Biochemist: The target is the bacterial UPF0178 protein NIES30_05630.

Target sequence: MQIWVDADACPNVIKEILFRAAKRVEMKTTLVANQELQIPGSPYIDAVLVRSGLDVADSYIVQHLQSGDLVITADIPLAAEAIEKGAYALNPRGEFYDRGNIRERLSMRNFLTELRSGGVETGGPPPFSQRDTAAFANQLDRFLTKHKK

Starting binder: SMEEVFKKMTNKEIIEELKKYLERLQKGEVTLKIVREMQQAANVMREQGVHSSYLFQVMILPQTMENIIKKGLDEKDMKRAIELMSIFLKKL

Predicted starting complex, target first:
Amino acid sequence: MQIWVDADACPNVIKEILFRAAKRVEMKTTLVANQELQIPGSPYIDAVLVRSGLDVADSYIVQHLQSGDLVITADIPLAAEAIEKGAYALNPRGEFYDRGNIRERLSMRNFLTELRSGGVETGGPPPFSQRDTAAFANQLDRFLTKHKK
Amino acid sequence: SMEEVFKKMTNKEIIEELKKYLERLQKGEVTLKIVREMQQAANVMREQGVHSSYLFQVMILPQTMENIIKKGLDEKDMKRAIELMSIFLKKL
């Protein structure tokens, strides 16, 4: 099992939590981005620089993803592909995607996109907060405790 | 406003009130009053510390419904918003 991080939209505070967790549980963690990342020196933490482009980082993660892996992403289409491959998907706000919710979440995302293109204003989630950081750390720790080893 | 009424309720009771509003929308009672009261109910649940991944969808949909109504009430868009609200409210 390893952790894949869609790092282009991942807050720095969430990356720091992932770095500490990867070292603590000795779990390979690969951050994928189209910009160079600063990462700590560790046998458990790697970064992959991909070219710029639509879905290039997502495609890289899906191509290398294995059943039982964990994907960190806010991108619902990537989470859907991860779940189809028998992986887990956790967003930076500490919410797991699963087979029971992913289809409806994708439908909601597509609906809001269609409304916006038609000129209807839609609401959005609240700003990223310390509560989100705490929820992510808690959910990640519970997951790693359950699935490590 | 209904906000003070919702603050005296448990989150389970607020969810039941949201289901009643949703039934009225499903029957064709599509009014600004209903969708604004649904917004207040969802905001109170957030203030009371509801920790559910579906809460953001339950908050966003009544706001979106209000804007659909203000734009001239496309019935297909409203029907789809009501269907999504039904799905996410059941998961909450």

Structural biologist: All the structures and binding changes we discuss are computed predictions, not laboratory measurements.

Biochemist: The first candidate is R80E. In the binder's fifth helix, R80 rests against target F111 and forms a salt bridge with target E114. Would this variant be predicted to lose its grip?

Structural biologist: Yes, its predicted grip loosens greatly, so we keep the starting design. The pose shifts, and E80 meets target L112 and R116 instead, forming a salt bridge with the arginine. Binder I60 loses target G123, and binder K71 loses its hydrogen bond to the backbone of target G119. A negative charge near E114 probably disfavors the original arrangement, and the new ion pair doesn't compensate.

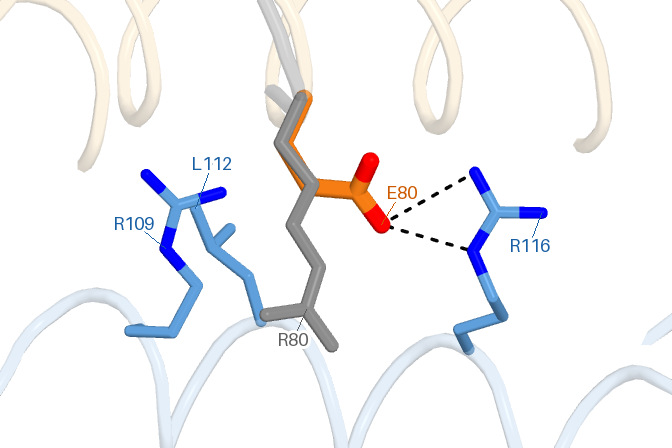
R80E with target R109, L112 and R116 in blue, the old side chain in gray and the new in orange, with the earlier binder overlaid on the variant's pose. Each close-up shows one of several predicted models, with close polar atoms joined by dashes; the description keeps to bonds found in a majority of the models.

Biochemist: Next is H51N/Y54D/F56Y. The binder's loop residue H51 only grazes target R131 and A135. In its fourth helix, Y54 touches and hydrogen-bonds to target N101, while F56 lies against target P126. Does the combination improve predicted binding, or is it a liability?

Structural biologist: It improves predicted binding and becomes the current lead. N51 settles against target R131, and D54 forms a salt bridge with target R105. Y56 keeps P126, adds target R93 and P125, and hydrogen-bonds to target D132. Binder M59 also reaches P126. Tyrosine plausibly suits this spot because it preserves a ring against proline while offering a hydroxyl to polar neighbors, but with the swaps arriving together, none can claim the credit.

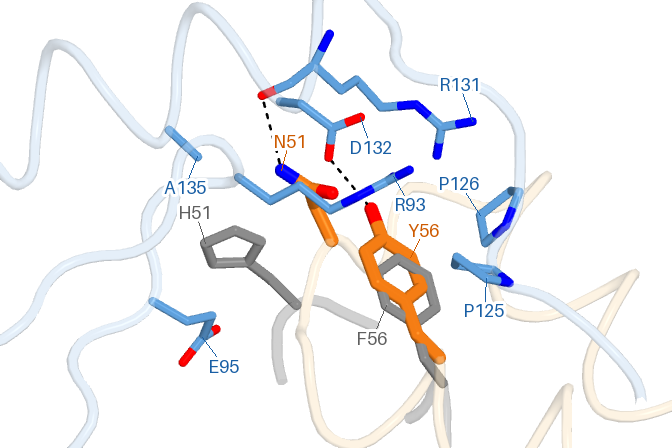
F56Y and H51N with target R93, E95, P125, P126, R131, D132 and A135.

Biochemist: Binder P62, in the fourth helix, has no consistent contact with the target. Assess whether P62T damages predicted binding.

Structural biologist: It doesn't; predicted binding improves, and T62 joins the current lead. Threonine makes no lasting target contact either, so the contacts don't explain the gain. Proline lacks the backbone NH used in helical hydrogen bonding, and replacing it may steady a helix that carries much of the interface.

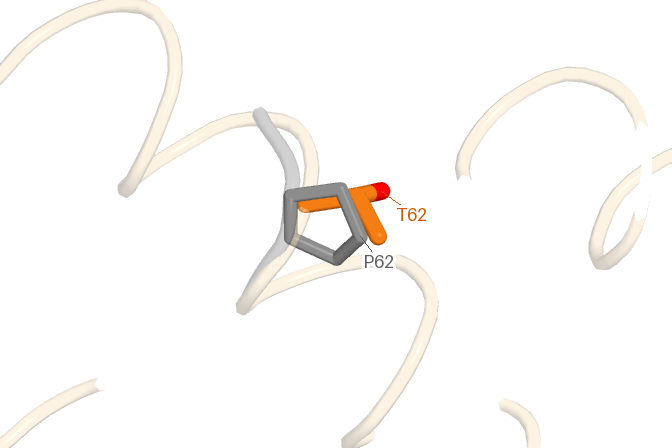
P62T, with no target residue near enough to be drawn.

Biochemist: Next door, binder Q63 touches target G123 and hydrogen-bonds to the backbone of target G124. Would you tag Q63E as better, worse or a tie in predicted binding?

Structural biologist: A tie, so the current lead keeps glutamine. E63 stays against G123 but drops the hydrogen bond. Glutamate is nearly the same shape without the amide's donor group, which suggests that this particular bond contributes little.

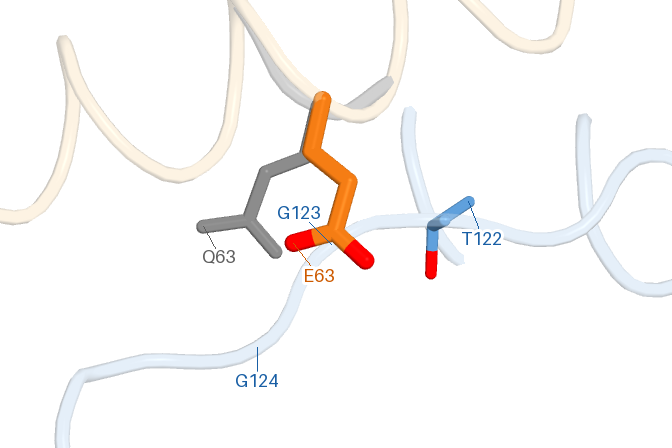
Q63E with target T122, G123 and G124.

Biochemist: Binder D54 has its salt bridge to target R105, but also sits near the negative charge of target E95. Up, down or flat: where does D54N send predicted binding?

Structural biologist: Flat, and D54 stays. N54 has no persistent target contact, and binder K91 no longer sits close to the like-charged R105. Losing an attraction may be offset by relieving repulsions. Either way, the salt bridge looks dispensable.

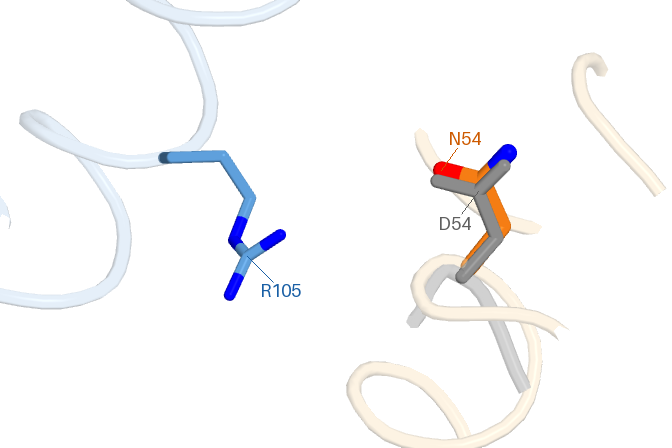
D54N with target R105.

Biochemist: Back to binder R80, still against target F111 and paired with target E114. With R80M, would the modelled grip loosen?

Structural biologist: No, it stays about the same in the model, and we retain arginine. M80 keeps the F111 contact without the salt bridge. Its long nonpolar chain can presumably stand in for arginine's stem. That suggests R80E suffers from introducing a negative charge rather than merely from losing the E114 pairing.

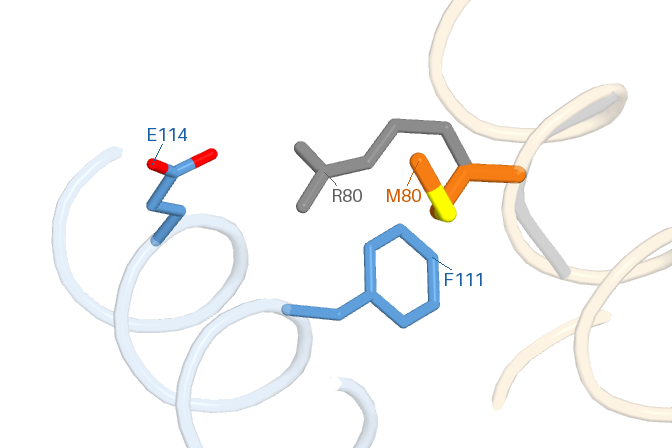
R80M with target F111 and E114.

Biochemist: Binder A81, in the same helix, also touches target F111. Is A81V expected to help binding, or to be a liability?

Structural biologist: It's a predicted liability, so alanine stays. V81 still touches F111, but binder I68 loses target L115 and binder L84 loses target S107. Binder K91 also moves away from target R105. Valine is bulkier, branches right beside the backbone and is less comfortable in a helix. I infer that it nudges the surrounding surfaces out of fit.

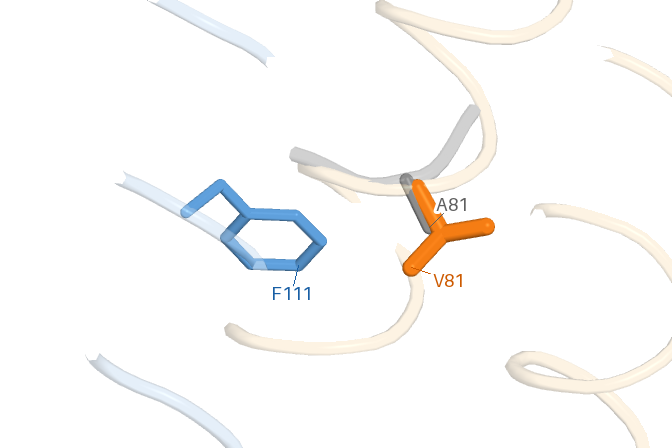
A81V with target F111.

Biochemist: In the binder's fourth helix, L61 lies against target M108. Assess whether L61V harms binding in the prediction.

Structural biologist: It does; predicted binding suffers, and the current lead is unchanged. V61 still contacts M108, while binder L84 loses target S107. Both side chains are hydrophobic, so shape is the likely issue: the shorter valine may fill the space beside M108 less well.

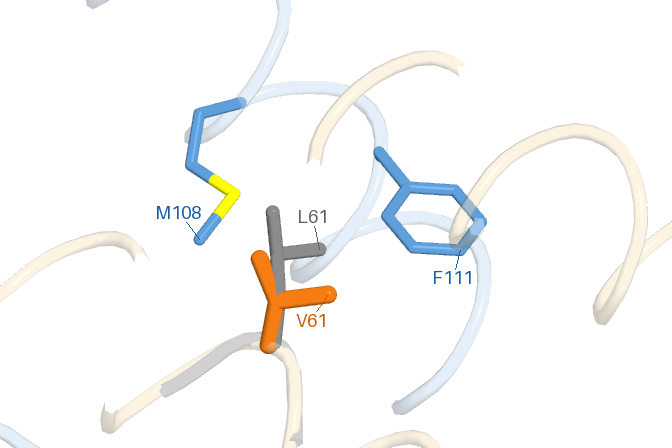
L61V with target M108 and F111.

Biochemist: Now L61H/Q63V/R80L. In the current lead, L61 meets target M108, Q63 touches target G123 and bonds to the G124 backbone, and R80 engages target F111 and E114. Is the forecast better, worse or a tie?

Structural biologist: Far worse, and none of these swaps is kept. The prediction can't place the binder reliably, so there are no new contacts to interpret. A polar histidine beside M108 is a reasonable suspect, but valine and leucine also change the shape and chemistry of their sites, and we can't separate the effects.

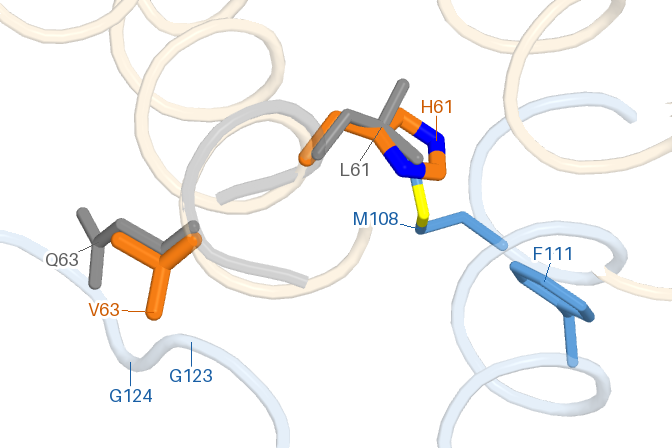
L61H and Q63V with target M108, F111, G123 and G124.

Biochemist: R46, in the binder's third helix, touches target P126, hydrogen-bonds to target S129 and makes a backbone hydrogen bond with target R131. Its charge sits near target R93 and R131. Does R46Y move predicted binding up, down or leave it flat?

Structural biologist: Up, making this the current lead. Y46 keeps the P126 contact and the backbone bond, gives up S129, and lies against R131. The likely benefit is exchanging repulsion between arginines for a neutral aromatic ring, which can sit comfortably against both proline and arginine.

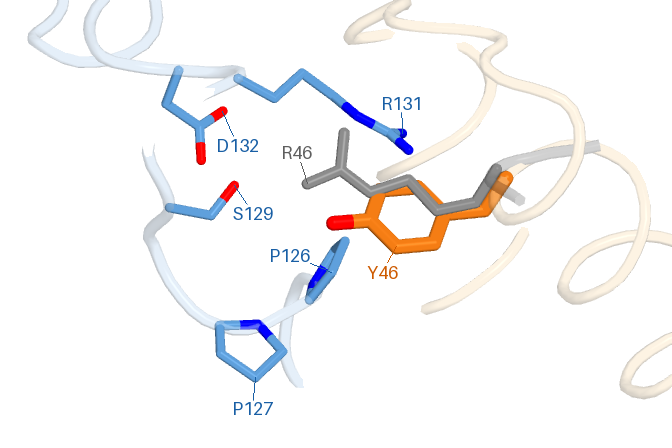
R46Y with target P126, P127, S129, R131 and D132.

Biochemist: Nearby, the binder's loop residue G49 just brushes target R131. Would G49D be expected to weaken the hold?

Structural biologist: No, the predicted hold is much the same, and we keep glycine. D49 does form a salt bridge with R131. In a loop at the edge of the interface, that pairing may barely repay the cost of displacing water and restricting the side chains.

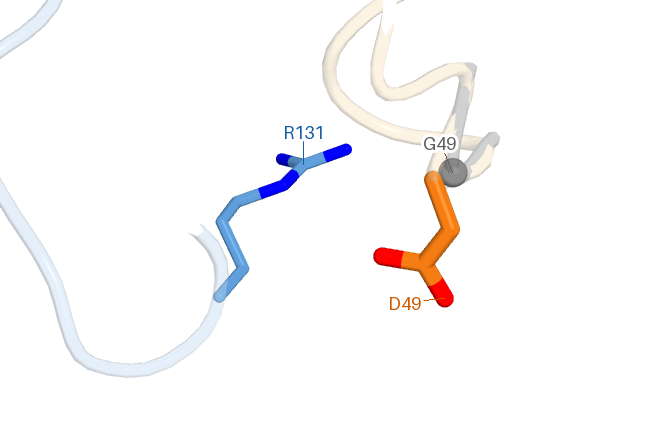
G49D with target R131.

Biochemist: Consider Q57R/L61E/R80M. At this stage binder Q57 touches target R105, binder L61 touches target M108, and binder R80 touches target F111. Is the set a predicted improvement or a liability?

Structural biologist: A large predicted liability, so the current lead stands. The pose shifts, R57 lies against M108, and neither E61 nor M80 holds a regular target contact. Binder S53 loses its hydrogen bond to R105, while binder I60 and L84 lose target L112 and S107, respectively. Since R80M alone is neutral in an earlier lead, suspicion falls on the new charges near hydrophobic M108, though neither is isolated.

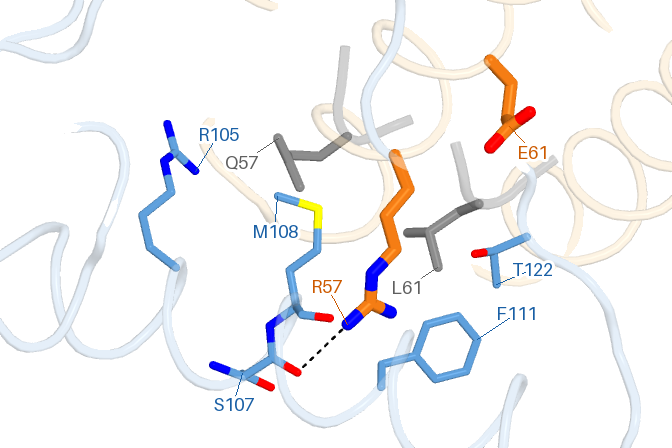
Q57R and L61E with target R105, S107, M108, F111 and T122.

Biochemist: Binder L84, in the fifth helix, spans target S107, M108 and F111. Assess whether L84V damages modelled binding.

Structural biologist: It doesn't; modelled binding is stable, and leucine remains. V84 retains only M108, which may be the contact that counts here. The same shortening hurts at binder position 61, so tolerance depends on the site. It also cautions against blaming earlier setbacks on the lost S107 contact alone.

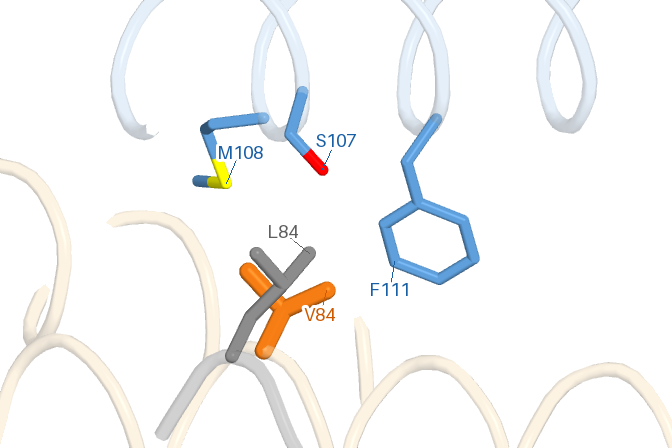
L84V with target S107, M108 and F111.

Biochemist: Returning to binder L61 and its contact with target M108, which tag does the prediction give L61M: better, worse or tie?

Structural biologist: Tie, so L61 stays. M61 reaches both M108 and target F111. Binder T64 gains target L112 as binder I60 loses it, so the packing is partly redistributed. Taken with the valine result, this suggests that the position needs a hydrophobic side chain with at least leucine's reach.

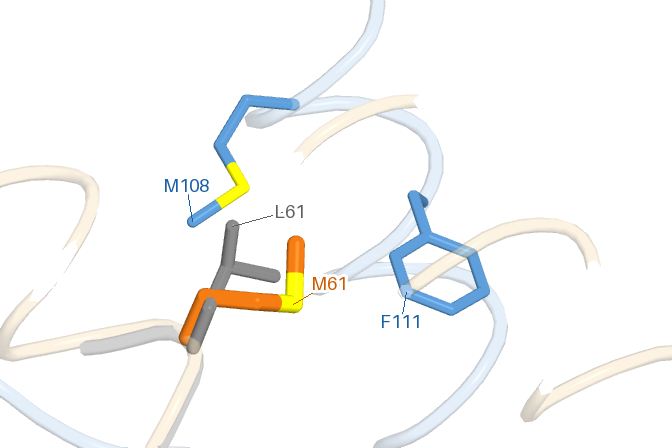
L61M with target M108 and F111.

Biochemist: And G49K, where the binder's glycine only skims target R131? Is predicted binding up, down or flat?

Structural biologist: Flat, and the swap isn't adopted. K49 also makes only glancing contact with R131, and binder N51 loses its contact with that arginine. With either charge tolerated, position 49 seems to have little influence.

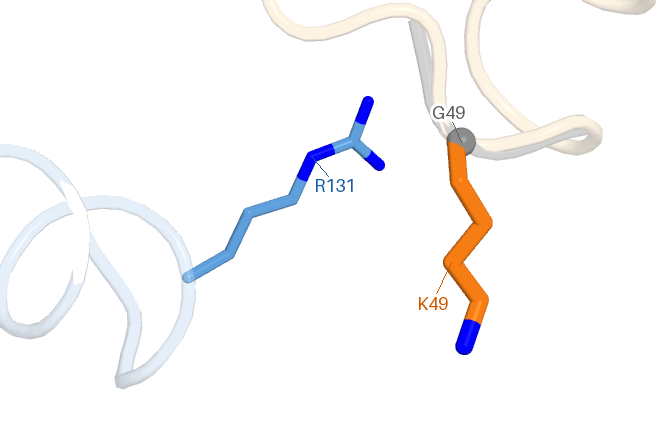
G49K with target R131.

Biochemist: Which design comes out best overall?

Structural biologist: The one carrying R46Y/H51N/Y54D/F56Y/P62T. Its predicted binding is far better than the starting design's, and its interface is modelled with confidence.

Final binder: SMEEVFKKMTNKEIIEELKKYLERLQKGEVTLKIVREMQQAANVMYEQGVNSSDLYQVMILTQTMENIIKKGLDEKDMKRAIELMSIFLKKL

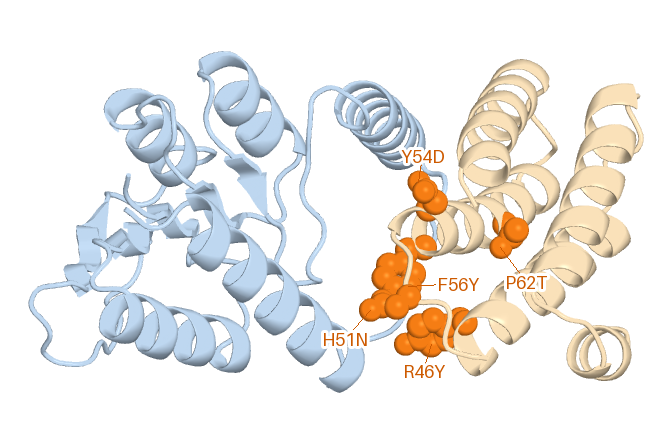
The whole final complex, with the target in pale blue, the binder in pale orange and side chains that differ from the start as orange spheres.

Biochemist: So what does this target want from a binder?

Structural biologist: The predictions favor a well-fitted hydrophobic surface against target M108, F111, L112 and L115, supplied by binder I60, L61, I68, A81, L84 and F88. They prefer leucine or methionine at binder position 61 and a small alanine at 81, while 84 accepts valine and 80 takes arginine or methionine.

Around target P126, they favor aromatic rings: binder Y46, which also meets target R131, and Y56, whose individual contribution is unresolved. Binder Q63, T64, N67 and K71 line the target's glycine-rich loop with hydrogen bonds to its backbone, and binder S53 bonds to target E95 and R105. Salt bridges from binder positions 49, 54 and 80 appear optional.

In the binder, the predictions argue against glutamate at 80, valine at 61 or 81, arginine at 46 and proline at 62, and, less certainly, against polar or charged side chains pressed toward target M108.